Biochemist: Which surface of the target, the Dictyostelium discoideum Rho GTPase-activating protein gacQ, does this nanobody cover? Both chains are numbered sequentially, without an antibody scheme.

Target: GSLPFLFEEELPTILVQTIDYLQLFGLQTPGIFRENGSLASIQSYRSLYDNDKPVNFPPHEAHVVASLLKAYLRELKVPLCTFEHYDMFIACESIADEKVKVELLKKVIAHLPPFNRKVMKYIFSFLQKVVENSNVNKMTPDALSIVFLPTILRPQANTDLEILQFTVEDSKSTKTLMSSILLNYDEIF

Starting nanobody: EVQLVESGGGLVQPGGSLRLSCAASGFNIEDSYAIHWVRRAPGKGEELVARIYPYSGSTYYADSVKGRFTISADISKNTAYLQMNSLRVEDTAVYYCARSYDEIYGDSTYSLFDHWGQGTLVTVSS

The predicted pose of the binder on its target:
Amino acid sequence: GSLPFLFEEELPTILVQTIDYLQLFGLQTPGIFRENGSLASIQSYRSLYDNDKPVNFPPHEAHVVASLLKAYLRELKVPLCTFEHYDMFIACESIADEKVKVELLKKVIAHLPPFNRKVMKYIFSFLQKVVENSNVNKMTPDALSIVFLPTILRPQANTDLEILQFTVEDSKSTKTLMSSILLNYDEIF
Amino acid sequence: EVQLVESGGGLVQPGGSLRLSCAASGFNIEDSYAIHWVRRAPGKGEELVARIYPYSGSTYYADSVKGRFTISADISKNTAYLQMNSLRVEDTAVYYCARSYDEIYGDSTYSLFDHWGQGTLVTVSS
Repeated sequence: GSLPFLFEEELPTILVQTIDYLQLFGLQTPGIFRENGSLASIQSYRSLYDNDKPVNFPPHEAHVVASLLKAYLRELKVPLCTFEHYDMFIACESIADEKVKVELLKKVIAHLPPFNRKVMKYIFSFLQKVVENSNVNKMTPDALSIVFLPTILRPQANTDLEILQFTVEDSKSTKTLMSSILLNYDEIF
Repeated sequence: EVQLVESGGGLVQPGGSLRLSCAASGFNIEDSYAIHWVRRAPGKGEELVARIYPYSGSTYYADSVKGRFTISADISKNTAYLQMNSLRVEDTAVYYCARSYDEIYGDSTYSLFDHWGQGTLVTVSS
């Protein structure tokens, strides 16, 4: 007889390819995710992915690949953390007791669509490695709160200008979410 | 509690030099932030003059100041500097130090400034 096969939704190719590259070539790169790669290169790779063309990243492109990953996440029509759960994530920031905050974060993440939670788990596993190398790459949870968190957590907005305005405001109000998730990864995921 | 304090401005004749300082507190400039010098001349808008990422040493200069101005950072003093040589009358402005990062939205790059200093006046006059 044949064994049953579980049909799983696969992680997006761009996500896997960018993270694989960054695990090899980006963990020691100063300012990874903070410094942008060439806009022209980013747009060229985006076009290849949009047209289902093969993508091969050359060596020494860590800033381009990191920028591409951020662009992919930012441009999802519904952010990874979803619009529905935005206020709940923001509310977690105001909780002073770390144990209570982590318990709520676990619940909020568990209520995300299963595929979104799977992608979050994958991304945060990688971000732990980025933080582990922060003595060289200079990317602490605080830095990631500024440059990475807005790519996955944003309120619903009608214009790019509103999105930019919310990014600035969110960076001022979401100081601990990244570190709380990263430090409590095993409990939350 | 993040603060940026500029100093070193003053009156100087064309062809002269000044060194501006930007003392940071409340964060380490070796962290993954950029430090910008931005100037505002009388009757004009803001102009990005120079930027440094102190942790990597990566720099940028506006075309109007290339070859004359040098941005640098001293991690041990938590301070960024702007060395201004061969000064011209058109360099007259209030010079601000700012902490920043860049983001790409669509097909454009935006510089986002989250903290500003008070500014220091540089006057270049014969």

Structural biologist: CDR1 and CDR2 cover loops bearing target R34, E35 and K138. CDR3 extends onto helices, meeting basic target K70 and R74 and hydrophobic target L39, I146 and L164. Every structure and outcome here comes from computation, with nothing measured in an assay.

Biochemist: What does S108->V do, where CDR3 grazes target L39?

Structural biologist: Predicted binding is essentially unchanged. Valine finds no lasting contact, so its hydrophobicity probably goes unused. The starting design remains our template, the best so far.

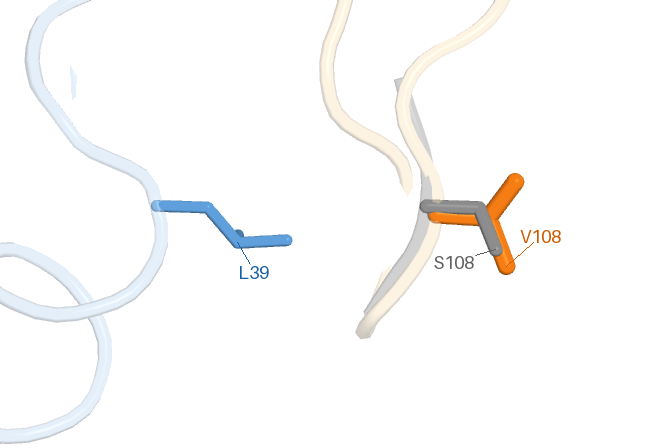
S108->V beside target L39, with the old side chain gray, the new orange and the target blue. The close-ups each come from a single predicted structure, whose polar contacts are dashed; some don't hold up in repeat predictions, and the text doesn't count them.

Biochemist: And S32->Q with Y33->V in CDR1? The serine hydrogen-bonds with target R34 and K138; the tyrosine rests against target R34 and I146.

Structural biologist: Computed binding goes down sharply, and the nanobody cannot be reliably placed. Glutamine may crowd the loops, or valine may miss the ring's packing, but neither is tested alone.

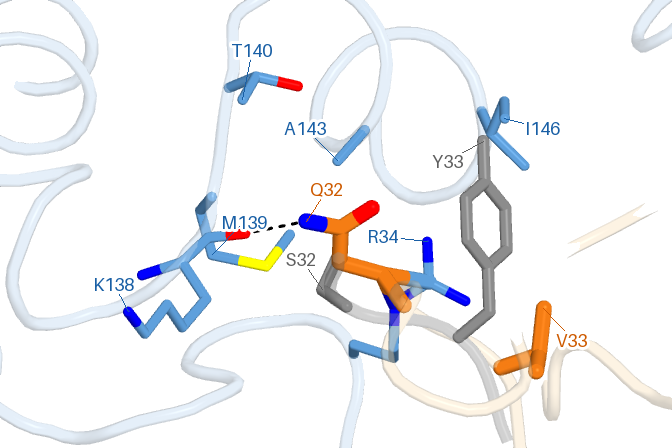
S32->Q and Y33->V with target R34, K138 and I146.

Biochemist: What about S100->G and S111->T in CDR3? The first serine skims target R34; the second has no stable partner.

Structural biologist: Predicted binding is improved, making this the template. Neither new residue adds contacts, but binder Y105 switches its hydrogen bond from target T167 to D160. Perhaps the pair lets CDR3 settle differently.

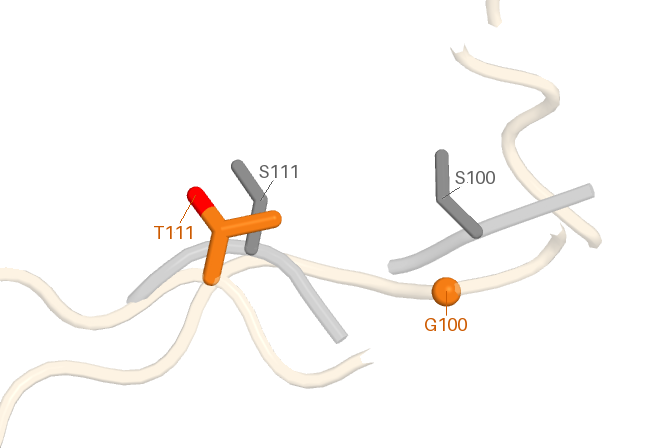
The binder replacements S100->G and S111->T.

Biochemist: Take I29->F, T111->S, L112->I and H115->Y. Only L112 engages the target, at L164, T167 and V168.

Structural biologist: Computed binding goes up, and all four enter the template. Binder I112 retains only target L164, and binder E30 loses its salt bridge to target K138, so the contacts don't explain the gain.

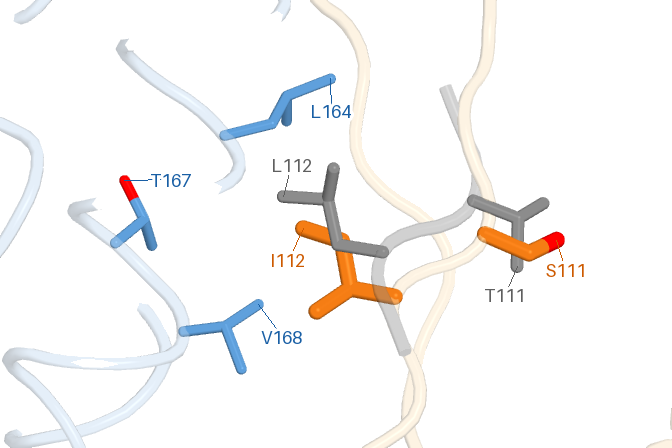
L112->I and T111->S with target L164, T167 and V168.

Biochemist: How about I35->M, Y60->S and Y115->H, one per CDR, all without persistent target contacts?

Structural biologist: That variant is predicted to be damaging. The new residues also lack partners, while binder S32 loses its hydrogen bond to target K138. Altered support for the loops could be responsible.

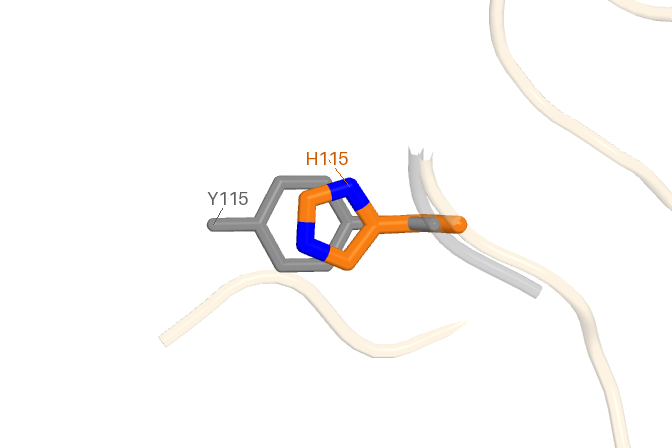
The binder replacement Y115->H.

Biochemist: And I104->W with D114->Y in CDR3? The isoleucine lies against target N36 and L39, its backbone bonding to target R74. The aspartate brushes target K172.

Structural biologist: Predicted binding is reduced, so the template stands. Tryptophan spreads across target L39, I42, Q43, R46 and A71, and tyrosine hydrogen-bonds to target R34. However, binder Y33 leaves target I146, suggesting the added bulk displaces useful packing.

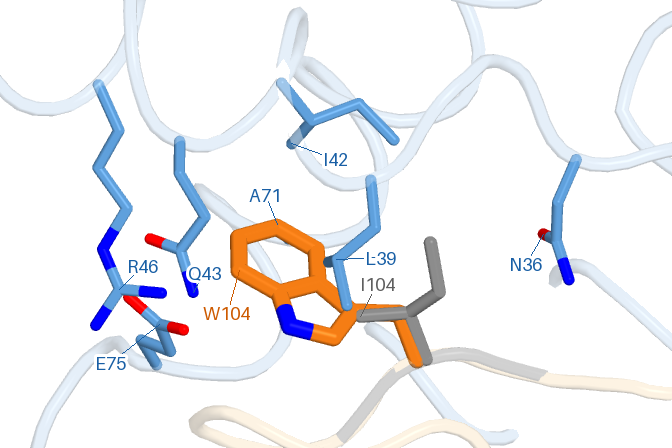
I104->W among target N36, L39, I42, Q43 and R46.

Biochemist: What of Y55->T with I104->H? In CDR2, Y55 covers target P30 and G31 and hydrogen-bonds to target E35; I104 sits as before.

Structural biologist: Computed binding goes up slightly, and both are kept. Threonine hardly reaches the target, but histidine preserves the packing and adds a hydrogen bond to target G37's backbone. Binder Y33 also bonds to target R34. These gains may offset the lost ring.

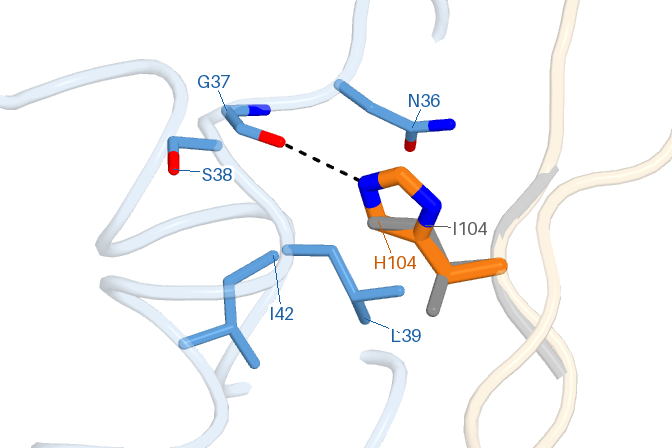
I104->H near target N36, G37 and L39.

Biochemist: Consider D31->Y, D102->S and S108->V. The aspartates' backbones hydrogen-bond to target R34 and N36 respectively, and S108 just reaches target L39.

Structural biologist: Predicted binding is greatly reduced, with no trustworthy binding arrangement. Since S108->V is tolerated alone in the starting design, suspicion falls on the other replacements, which might distort those bonding backbones.

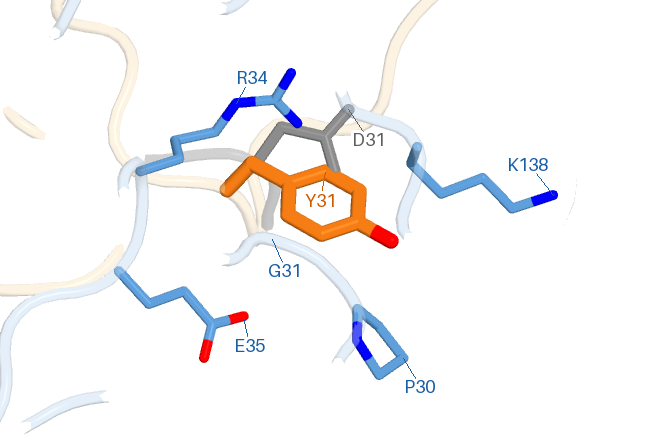
D31->Y near target G31, R34 and E35, with the old binder laid onto the new pose.

Biochemist: What happens with H104->I and Y105->W? The histidine bonds to target G37, while Y105 nestles against target R74, D160, I163 and L164.

Structural biologist: Computed binding goes down, and neither is adopted. The bond to target G37 disappears, and tryptophan keeps only target R74 and I163. Its larger ring may fit less well, though the effects aren't separated.

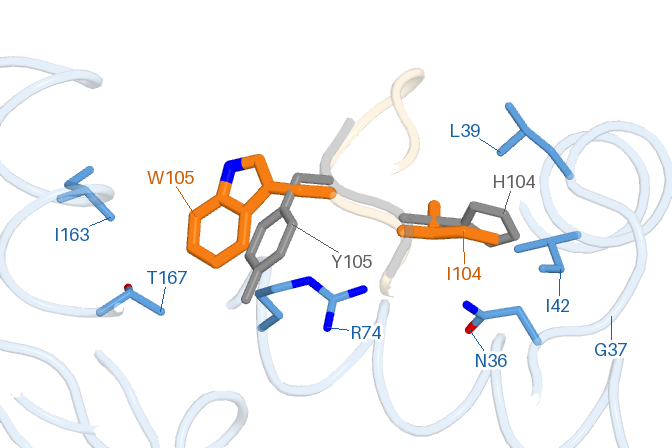
H104->I and Y105->W with target G37, L39, R74 and I163.

Biochemist: And D31->S, S32->T and H104->I? D31's backbone bonds to target R34; S32 and H104 bond to the backbones of target G31 and G37.

Structural biologist: This variant is predicted to be slightly advantageous and becomes the template. Binder S31 keeps its backbone bond, while T32 fits against target P30, G31 and K138 and hydrogen-bonds to target R34. Threonine's extra methyl may compensate for the bond lost at binder 104, but the gain belongs to the group.

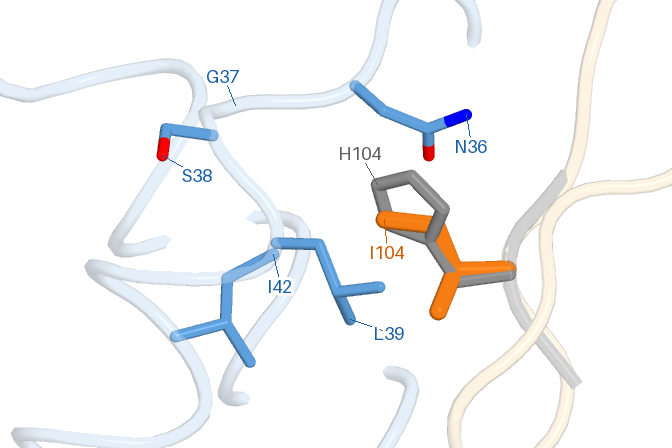
H104->I beside target N36, G37 and L39.

Biochemist: What about Y105->W alone? The tyrosine still touches target R74, D160, I163 and L164.

Structural biologist: Predicted binding is probably reduced, so tyrosine stays. Tryptophan trades target D160 for T167. A smaller, hydroxyl-tipped ring may better suit this partly charged, partly hydrophobic patch.

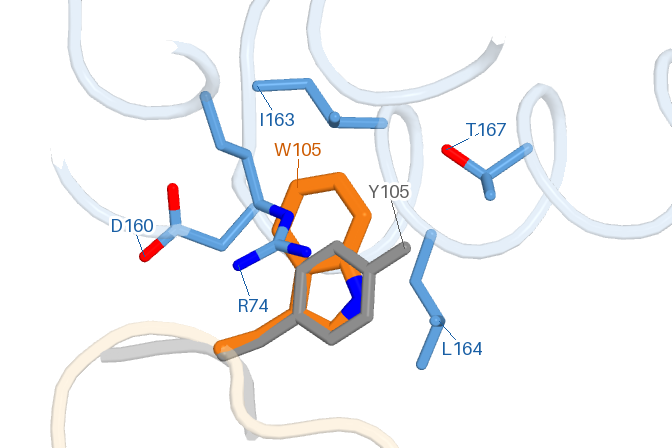
Y105->W among target R74, D160, I163, L164 and T167.

Biochemist: Suppose Y105->W, at that same patch, accompanies T55->Y and Y115->H. T55 lightly touches target E35, and Y115 has no regular partner.

Structural biologist: The combination is predicted to be tolerated, leaving the template as it is. Binder Y55 regains target P30, G31 and E35, and tryptophan holds target D160 but loses L164. Restored CDR2 contacts might balance a cost from tryptophan.

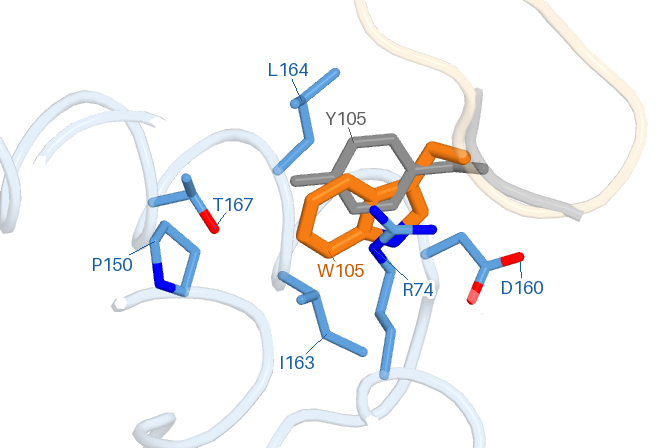
Y105->W with target R74, P150, D160, I163 and T167.

Biochemist: How do S56->Y and Y105->H fare? In CDR2, S56 hydrogen-bonds to target E35, while Y105 occupies its usual patch.

Structural biologist: Together they are predicted to be damaging. Binder Y56 gives up that bond to lie against target G31, R34, K138 and M139. Histidine bonds to target R74 but leaves target D160 and I163. Either loss could matter.

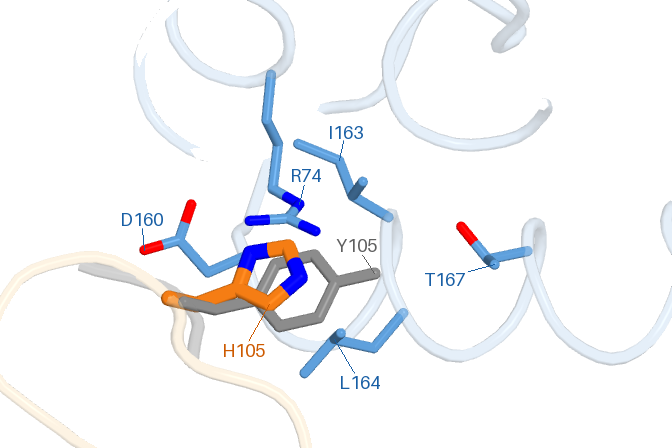
Y105->H near target R74, D160, I163 and L164.

Biochemist: And T32->S, where threonine meets target P30, G31, R34 and K138?

Structural biologist: Predicted binding is about unchanged, and the template keeps threonine. Serine still hydrogen-bonds to target R34 and adds a bond to target K138's backbone, so the methyl seems dispensable.

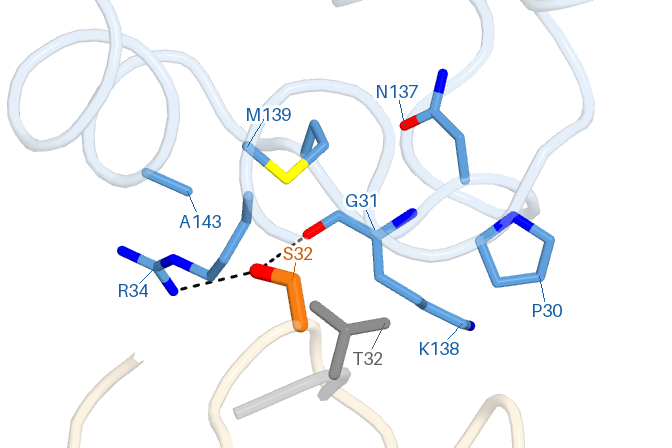
T32->S with target P30, G31, R34 and K138.

Biochemist: Which design is best overall?

Structural biologist: The template carrying I29->F, D31->S, S32->T, Y55->T, S100->G, L112->I and H115->Y. Its predicted binding is greatly improved over the start, with a confidently modelled interface.

Final nanobody: EVQLVESGGGLVQPGGSLRLSCAASGFNFESTYAIHWVRRAPGKGEELVARIYPTSGSTYYADSVKGRFTISADISKNTAYLQMNSLRVEDTAVYYCARGYDEIYGDSTYSIFDYWGQGTLVTVSS

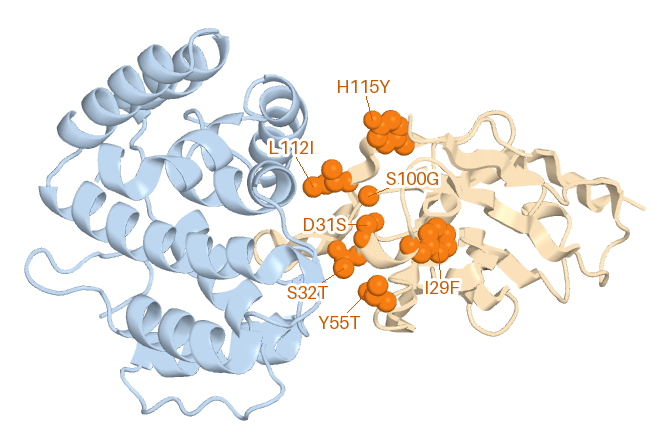
The final complex, with the target pale blue, the binder pale orange and side chains differing from the start as orange spheres.

Biochemist: So what does this target want from a binder?

Structural biologist: Around target R34 and E35, the predictions favor serine or threonine at binder 32, aromatic Y33 and Y53, and a small hydrogen-bonding S56. The backbones of binder 31 and 102 hold target R34 and N36.

In CDR3, they favor binder Y101 against target I146 and V147, acidic binder E103 opposite target K70, and isoleucine or histidine at binder 104 beside target L39. Tyrosine looks best at binder 105, joining binder Y110 and I112 around target L164.

They disfavor the combinations putting bulky residues at binder 31, 32, 56 or 104, even where contacts multiply. Positions with little target contact also deserve attention, since replacements there move computed binding in both directions.